Nanobody design against a Chloroflexota carrier domain-containing protein

Target, a carrier domain-containing protein from Chloroflexota: MTTATAMNKTEIRGVLLEALAMIAPEADFAMLTPDANVRETLDIDSFDFLNFLIEVDRILGVETPEADYGRLNSLDEMVAYFGVRVST

Starting nanobody (numbered sequentially, not by an antibody scheme): QVQLQESGGGLVQAGGSLRLSCAASGQTLSKYSVGWFRQAPGKEREFVALIGAILGSAYYADSVQGRFTISRDNAETTVYLQMNSLKPEDTAVYYCAAGSGVIAFSESEYDYWGQGTQVTVSS

Co-folded model of the target and the binder:
């Protein structure tokens, strides 16, 4: 069956974590709780954050405008942000 | 230069199980996302499952969710597809594929493909 299906929150979270692991391969993901600030917890700079968003765009097809960067602080916020946009 | 070989296909009765293996020759599959695709006669090849390159996150097509499990061995040279509760609709040639992106749902993002292994589920 080849019908288009929106990804659920668990699947989106997994995509985000894989992309974060790519850009921060030495980070300790055990400390990354759903509400923790991702960039602070993983010690990623603005260049790494841009590369993360580029990879998410490749996987999910969702471009993230710079005006939205301030809404993407925790995993929970990112899952919510991308969850409503992947379906469109 | 990654060469993939599937194994474990065969004939099984409905409700049965099979485990497919995908092995790379002479190297690991670490840093590759690995996907399973299948093609039934007269149909387009379709996504079945994938395992992410770094954390091993697993994703499944809706039609196999809860019945199939993808996993990677500790040495990361082999990827498995455990297929449980098989249905006649699962009859297809199953292909494994590897791509350099951390996750890829589209077959066009996979650079290396195995030759395929036949799975036939009889009723």
């Amino acid at each position: 069956m080849t019908t288009a299906t929106a990804m659920n929150k668990t699947e989106i979270r997994g995509v985000l974590l894989e992309a974060l692991a790519m850009i921060a391969p030495e980070a300790d993901f055990a400390m990354l709780t759903p509400d923790a600030n991702v960039r602070e917890t993983l010690d990623i700079d603005s260049f790494d954050f841009l590369n993360f968003l580029i990879e998410v765009d490749r996987i999910l097809g969702v471009e993230t405008p710079e005006a939205d960067y301030g809404r993407l602080n925790s995993l929970d916020e990112m899952v919510a942000y991308f969850g409503v946009r992947v379906s469109t | 230069q990654v060469q993939l070989q599937e194994s474990g296909g065969g004939l099984v009765q409905a409700g049965g199980s099979l485990r497919l293996s995908c092995a790379a020759s002479g190297q690991t599959l670490s840093k590759y996302s690995v996907g399973w695709f299948r093609q039934a006669p007269g149909k387009e090849r379709e996504f079945v499952a994938l395992i992410g390159a770094i954390l091993g996150s697993a994703y499944y097509a809706d039609s196999v969710q809860g019945r199939f499990t993808i996993s990677r061995d500790n040495a990361e040279t082999t990827v498995y597809l455990q297929m449980n509760s098989l249905k006649p609709e699962d009859t297809a040639v199953y292909y494994c594929a590897a791509g350099s992106g951390v996750i890829a749902f589209s077959e066009s993002e996979y650079d290396y493909w195995g030759q395929g292994t036949q799975v036939t589920v009889s009723s």

All structures and outcomes here were computed, so every statement about binding is a prediction rather than a measurement.

Mutant 1. A58T changed a CDR2 alanine that had no steady contact with the target. Computationally, the mutant bound comparably to the parent (the best design so far, here the starting nanobody). Thr58 made no steady contact either, which probably explains the indifference, although binder Phe105 picked up target Met1. The mutation was dropped.

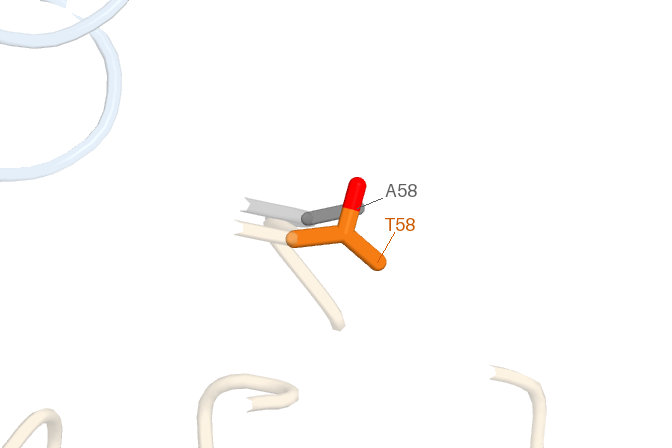
A58T, with no target residue close enough to draw; close-ups show the old side chain in gray, the new one in orange and target residues in blue. In every panel, a dashed line is a polar contact in that particular model; some don't hold up in repeat predictions, and the text doesn't count them.

Mutant 2. I54F/G101L altered CDR2 and CDR3. Ile54 had packed against target Ala21 and Met22 and hydrogen-bonded through the backbone to target Glu18, while Gly101 only grazed target Glu55 and Arg58. The variant was predicted to be as effective a binder as the parent. Phe54 kept the isoleucine's contacts, Leu101 leaned on Arg58 and binder Tyr59 reached target Met7, but binder Val102 lost Met22. Gains and losses may have canceled, and neither mutation was kept.

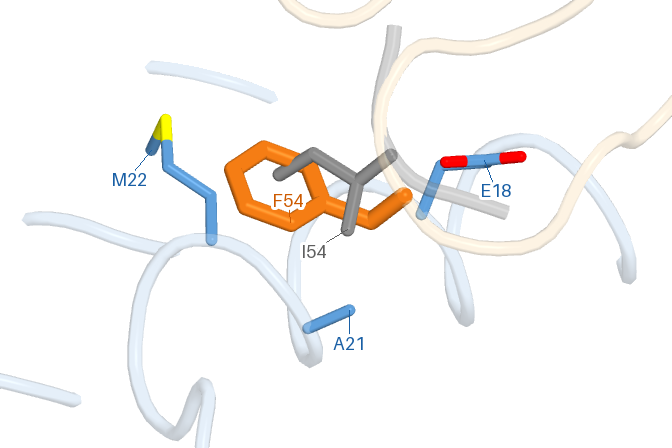
I54F with target Glu18, Ala21 and Met22.

Mutant 3. I54Y replaced the same isoleucine, beside target Glu18, Ala21 and Met22. Relative to the parent, it was predicted to bind better. Tyr54 had the same partners, and neighboring binder Ala53 gained a backbone hydrogen bond to Glu18. The ring may have covered the nonpolar patch while settling the loop around the glutamate, though the contacts did not explain why the phenylalanine mutant had shown no gain. I54Y was carried forward.

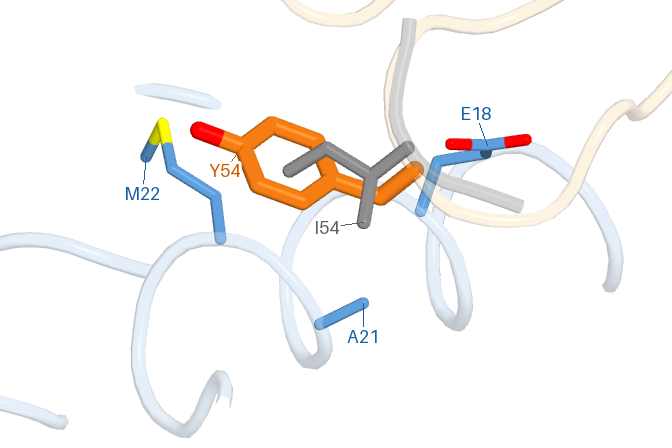
I54Y with target Glu18, Ala21 and Met22.

Mutant 4. V102P changed a CDR3 valine that rested on target Glu18, Met22 and Glu55. The modeled complex was tighter than the parent's. Pro102 held those contacts and added target Ala19, while binder Phe105 packed against target Val15 and Ile59. Proline is compact and restricts the backbone, so it may have held the loop in a shape that fitted between the target's helices. V102P joined the parent.

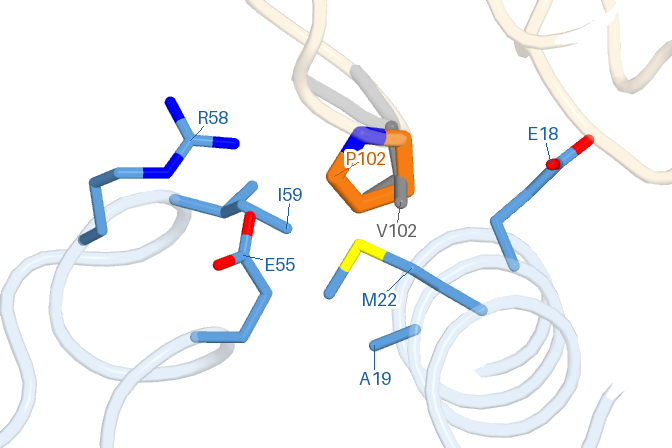
V102P with target Glu18, Ala19, Met22 and Glu55.

Mutant 5. L55T replaced a CDR2 leucine that lay against target Leu17, Glu18 and Ala21, with a backbone hydrogen bond to Glu18. The prediction was weaker binding than the parent's. Thr55 added a hydrogen bond to Glu18 but no longer reached Ala21. A polar hydroxyl may have been poorly suited to this largely nonpolar spot, even with a bonding partner. Leu55 stayed.

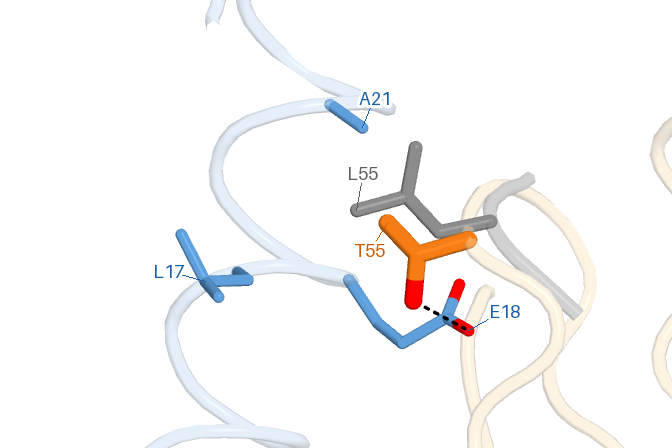
L55T with target Leu17, Glu18 and Ala21.

Mutant 6. F105Y added a hydroxyl to the CDR3 ring that contacted target Met7, Val15 and Ile59. Computationally, the mutant bound far less favorably than the parent. Tyr105 left Ile59 and hydrogen-bonded to the backbone of target Glu11. Binder Tyr59 lost its own bonds to the Glu11 and Val15 backbone, along with its packing on Val15. The new hydroxyl seemed to compete with an existing anchor, and Phe105 was retained.

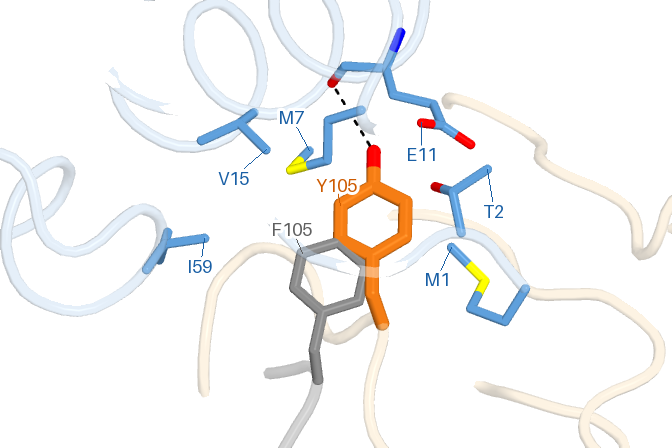
F105Y with target Met7, Glu11, Val15 and Ile59.

Mutant 7. G56S/G101H replaced two glycines. Gly56 had made a backbone hydrogen bond to target Glu18, and Gly101 had only brushed target Glu55 and Arg58. The variant was predicted to be a stronger binder than the parent. Ser56 kept the backbone bond, and His101 both packed against and hydrogen-bonded to Arg58. Binder Tyr59 gained target Met7, while binder Phe105 slipped off target Val15 and Ile59. The histidine's polar contact, which leucine had not offered, was a plausible cause, but neither mutation was tested alone. Both were carried forward.

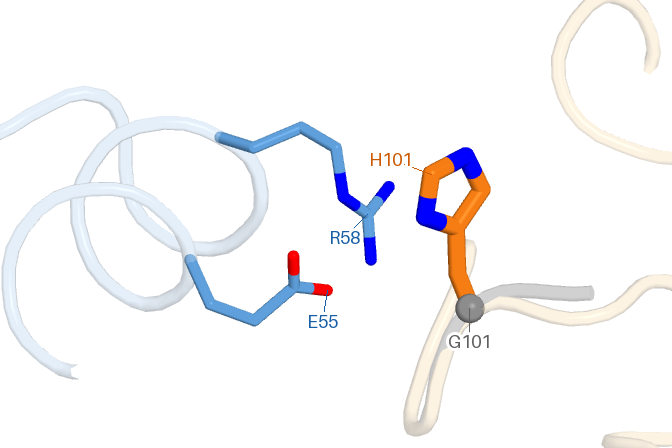
G101H with target Glu55 and Arg58.

Mutant 8. I103V/S106R changed two CDR3 residues. Ile103 had packed against target Glu18 and Ile59, with a backbone hydrogen bond to target Arg58; Ser106 had no steady contact. Relative to the parent, binding was predicted to improve. Val103 kept those interactions and added target Val15, and binder Phe105 regained Ile59, although binder Tyr59 lost its bond to the target Glu11 backbone. The smaller side chain may have seated better, or Arg106, despite making no steady contact, may have suited the target's net negative charge. Both were kept.

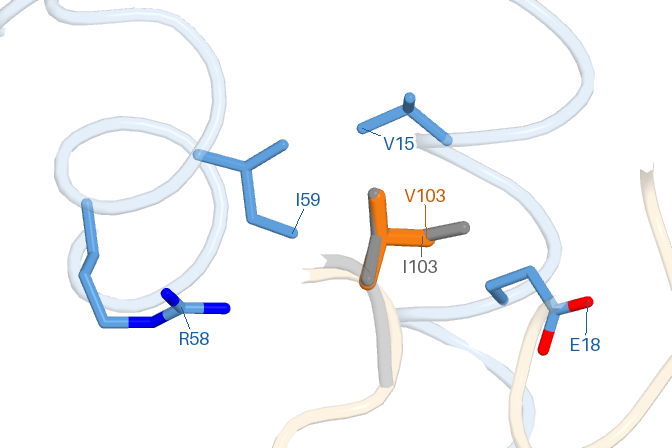
I103V with target Val15, Glu18, Arg58 and Ile59.

Mutant 9. L55V shortened the leucine that touched target Leu17, Glu18 and Ala21. The modeled complex was about as tight as the parent's. Val55 contacted only Glu18, but binder Ser57 reached target Gly14 and binder Tyr59 recovered its bond to the target Glu11 backbone. Since valine resembles threonine in shape, the earlier penalty may have reflected polarity more than size, though the parents differed. The parent was unchanged.

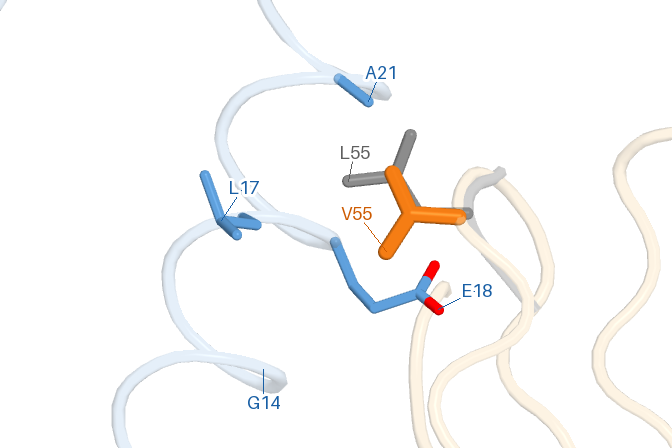
L55V with target Gly14, Leu17, Glu18 and Ala21.

Mutant 10. Y54K/S56G replaced the tyrosine lying on target Ala21 and Met22 and restored glycine at 56; both old residues had backbone hydrogen bonds to target Glu18. Predicted binding was greatly weakened against the parent. Those contacts survived, but binder Ala53 lost its bond to Glu18, and binder Tyr59 and Val103 lost target Met7 and Val15, respectively. Earlier parents had tolerated Gly56, so a flexible, charged lysine on a nonpolar patch was the likelier cause. Both mutations were discarded.

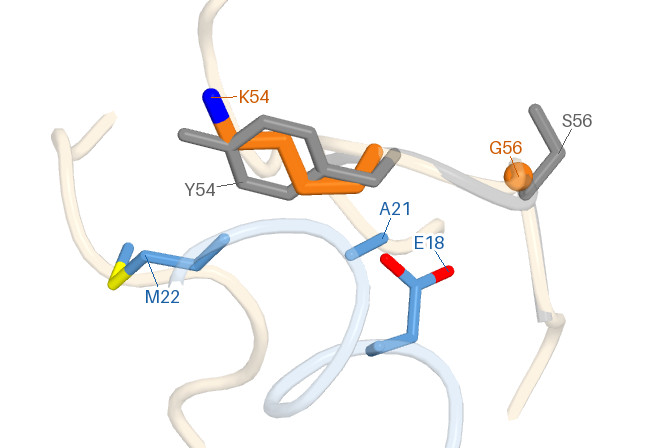
Y54K/S56G with target Glu18, Ala21 and Met22.

Mutant 11. S57Y/E109K involved both loops. Ser57 had hydrogen-bonded to target Glu18 through side chain and backbone, and Glu109 had formed a salt bridge with target Arg58. Computationally, the mutant bound much worse than the parent. Tyr57 spread over target Gly14, Leu17 and Glu18 but kept only the backbone bond, and Lys109, now sharing the arginine's charge, had no steady contact. Either lost polar interaction could have been responsible, and neither mutation was kept.

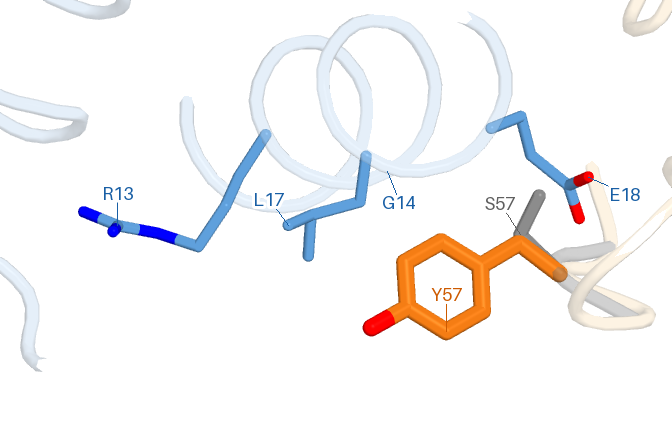
S57Y with target Gly14, Leu17 and Glu18.

Mutant 12. S56N changed a serine whose only contact was a backbone hydrogen bond to target Glu18. The variant was predicted to be as good a binder as the parent. Asn56 made the same bond and nothing more, suggesting that this position worked mainly through its backbone. Ser56 remained.

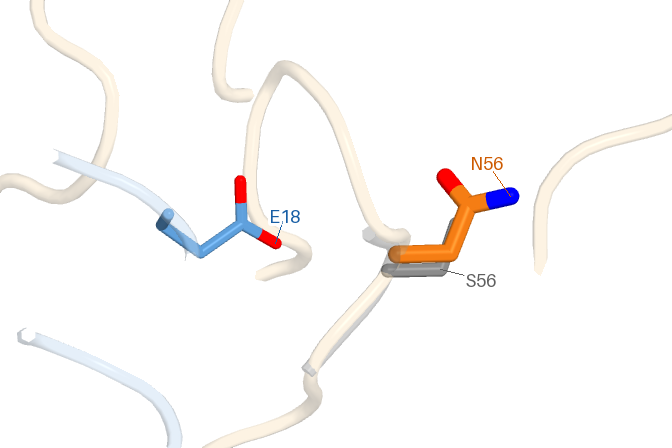
S56N with target Glu18.

Mutant 13. V103D/A104V changed adjacent CDR3 residues. Val103 had sat against target Val15, Glu18 and Ile59, with a backbone bond to target Arg58, which Ala104 only skimmed. Relative to the parent, the pair was predicted to bind far worse. The nanobody adopted a different pose, in which Asp103 just grazed target Leu17 and Val104 had no steady contact. A carboxylate among nonpolar residues and beside Glu18 probably disfavored the original pose, though Val104 may have contributed. Both were dropped.

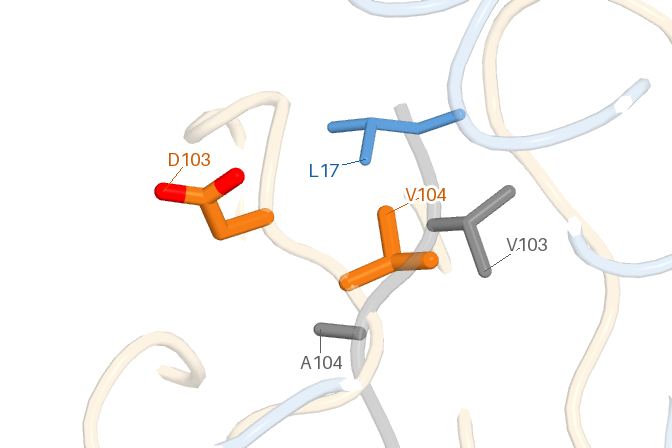
V103D/A104V with target Leu17, the old binder laid onto the new pose.

Mutant 14. G52R/V103E replaced a CDR2 glycine at the fringe of target Glu18 and the valine against target Val15, Glu18 and Ile59. The complex was predicted to be far weaker than the parent's. No reliable pose emerged, so new contacts could not be read. An acid at 103 was again suspect, but a bulky arginine could also have crowded CDR2. The parent stood.

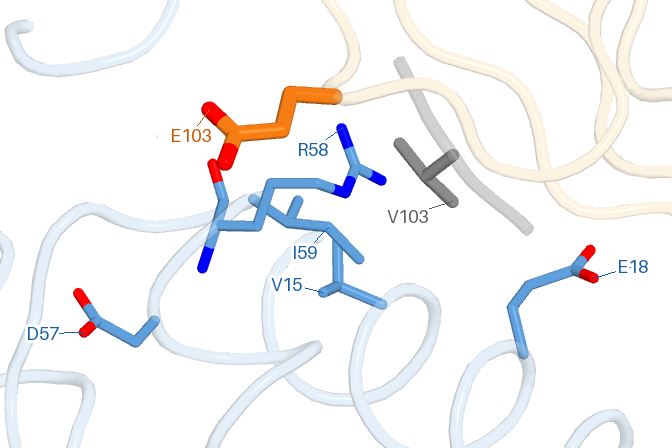
V103E with target Val15, Glu18, Arg58 and Ile59, the variant laid onto the earlier design's pose.

Mutant 15. L55P/S57G changed the leucine on target Leu17 and Ala21 and the serine whose hydroxyl bonded to target Glu18; both also bound Glu18 through the backbone. The prediction was a large loss of binding relative to the parent. The model could not place the nanobody with confidence. Proline lacks a backbone NH and glycine has no hydroxyl, so together they may have dismantled the grip on Glu18. Neither was kept.

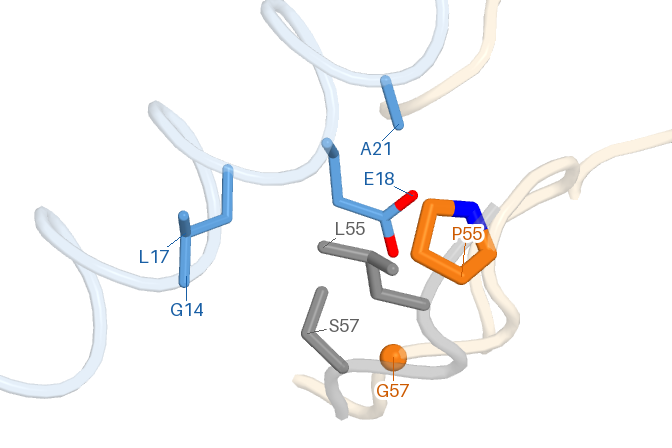
L55P/S57G with target Gly14, Leu17, Glu18 and Ala21.

Mutant 16. P102Y replaced the proline nestled against target Glu18, Ala19, Met22 and Glu55. Computationally, the mutant bound much less well than the parent. Tyr102 kept those partners, added target Ile59 and hydrogen-bonded to Glu55. However, binder Ala53 lost its Glu18 bond and binder Val103 lost target Val15, while binder Tyr59 and Phe105 gained target Gly14 and Val15, respectively. The large ring may have pushed both loops out of their best fit. Pro102 stayed.

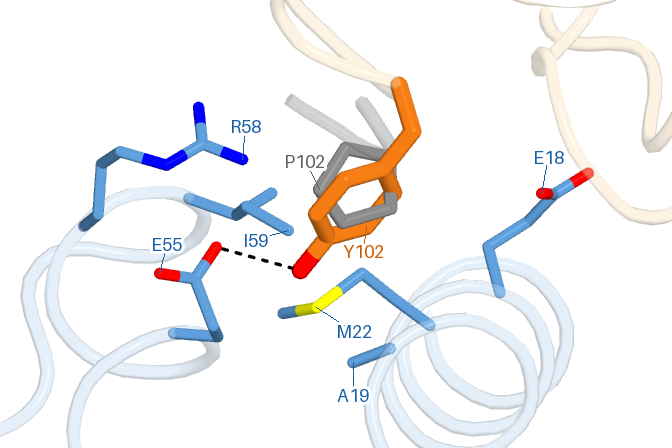
P102Y with target Glu18, Ala19, Met22, Glu55 and Ile59.

Mutant 17. Y54D/F105I removed two aromatic rings, Tyr54 from target Ala21 and Met22 and Phe105 from target Ile59. The variant was predicted to be a far weaker binder than the parent. Asp54 kept its backbone bond to target Glu18 but lost Met22 and brought a like charge close to the glutamate. Ile105 left Ile59 for target Met1 and Met7. Repulsion and lost packing probably both mattered, and the pair was discarded.

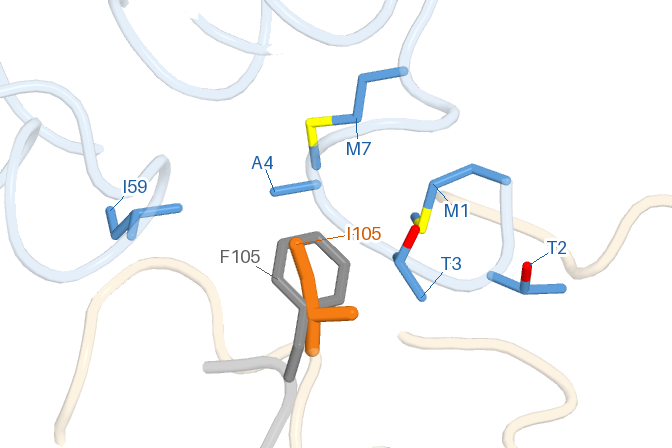
F105I with target Met1, Met7 and Ile59.

Mutant 18. Y54N/S56W replaced the tyrosine on target Ala21 and Met22 and the nearby serine, both backbone-bonded to target Glu18. Relative to the parent, predicted binding was far worse. Asn54 added a bond to the Glu18 backbone but lost Met22, and Trp56 made only the existing backbone bond. Binder Pro102 and Val103 lost target Ala19 and Val15, respectively. Reduced nonpolar cover at 54 or added bulk at 56 could have been the cause. Neither was kept.

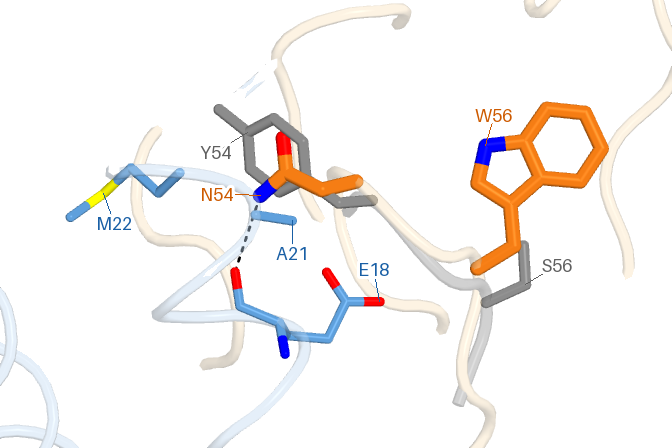
Y54N/S56W with target Glu18, Ala21 and Met22.

The best design overall was mutant 8, carrying I54Y/G56S/G101H/V102P/I103V/S106R. It had a confidently modeled interface and was predicted to bind far better than the starting nanobody.

Final sequence: QVQLQESGGGLVQAGGSLRLSCAASGQTLSKYSVGWFRQAPGKEREFVALIGAYLSSAYYADSVQGRFTISRDNAETTVYLQMNSLKPEDTAVYYCAAGSHPVAFRESEYDYWGQGTQVTVSS

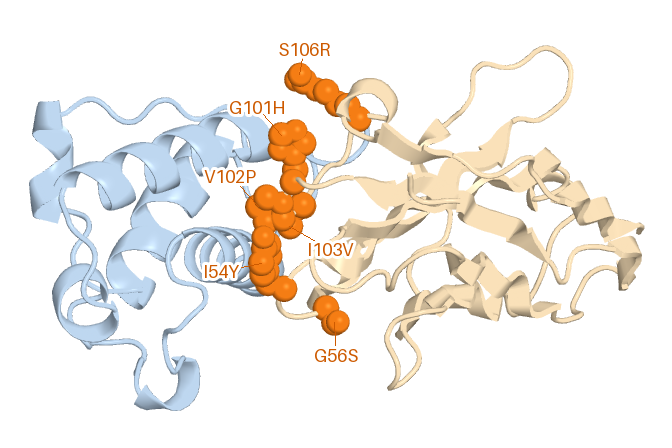
The whole final complex, with the target in pale blue, the binder in pale orange and side chains that differ from the start as orange spheres.

On this target, the predictions favored a CDR2 that gripped target Glu18 through the backbone of binder residues 53 to 57 and the Ser57 hydroxyl. Position 54 did best with tyrosine over target Ala21 and Met22, position 55 accepted nonpolar leucine or valine, and position 56 accepted a small residue such as serine or asparagine. Binder Tyr59 anchored the nanobody along target Met7, Glu11 and Val15.

In CDR3, they favored compact, nonpolar side chains at 102 and 103, with proline against target Ala19 and Met22 and valine against target Val15 and Ile59. Phenylalanine at 105 also covered Ile59. Binder His101 and Glu109 gave target Arg58 polar and oppositely charged partners, though neither was tested in isolation.

The predictions argued against threonine at 55 and tyrosine at 102 or 105, each of which gained a hydrogen bond yet fared worse. On the evidence of double mutants only, they also disfavored charged or small polar residues at 54, acids at 103, proline at 55, loss of Ser57 and charge reversal at 109. Preserving the fit around target Glu18 and its nonpolar neighbors appeared to matter more than adding contacts.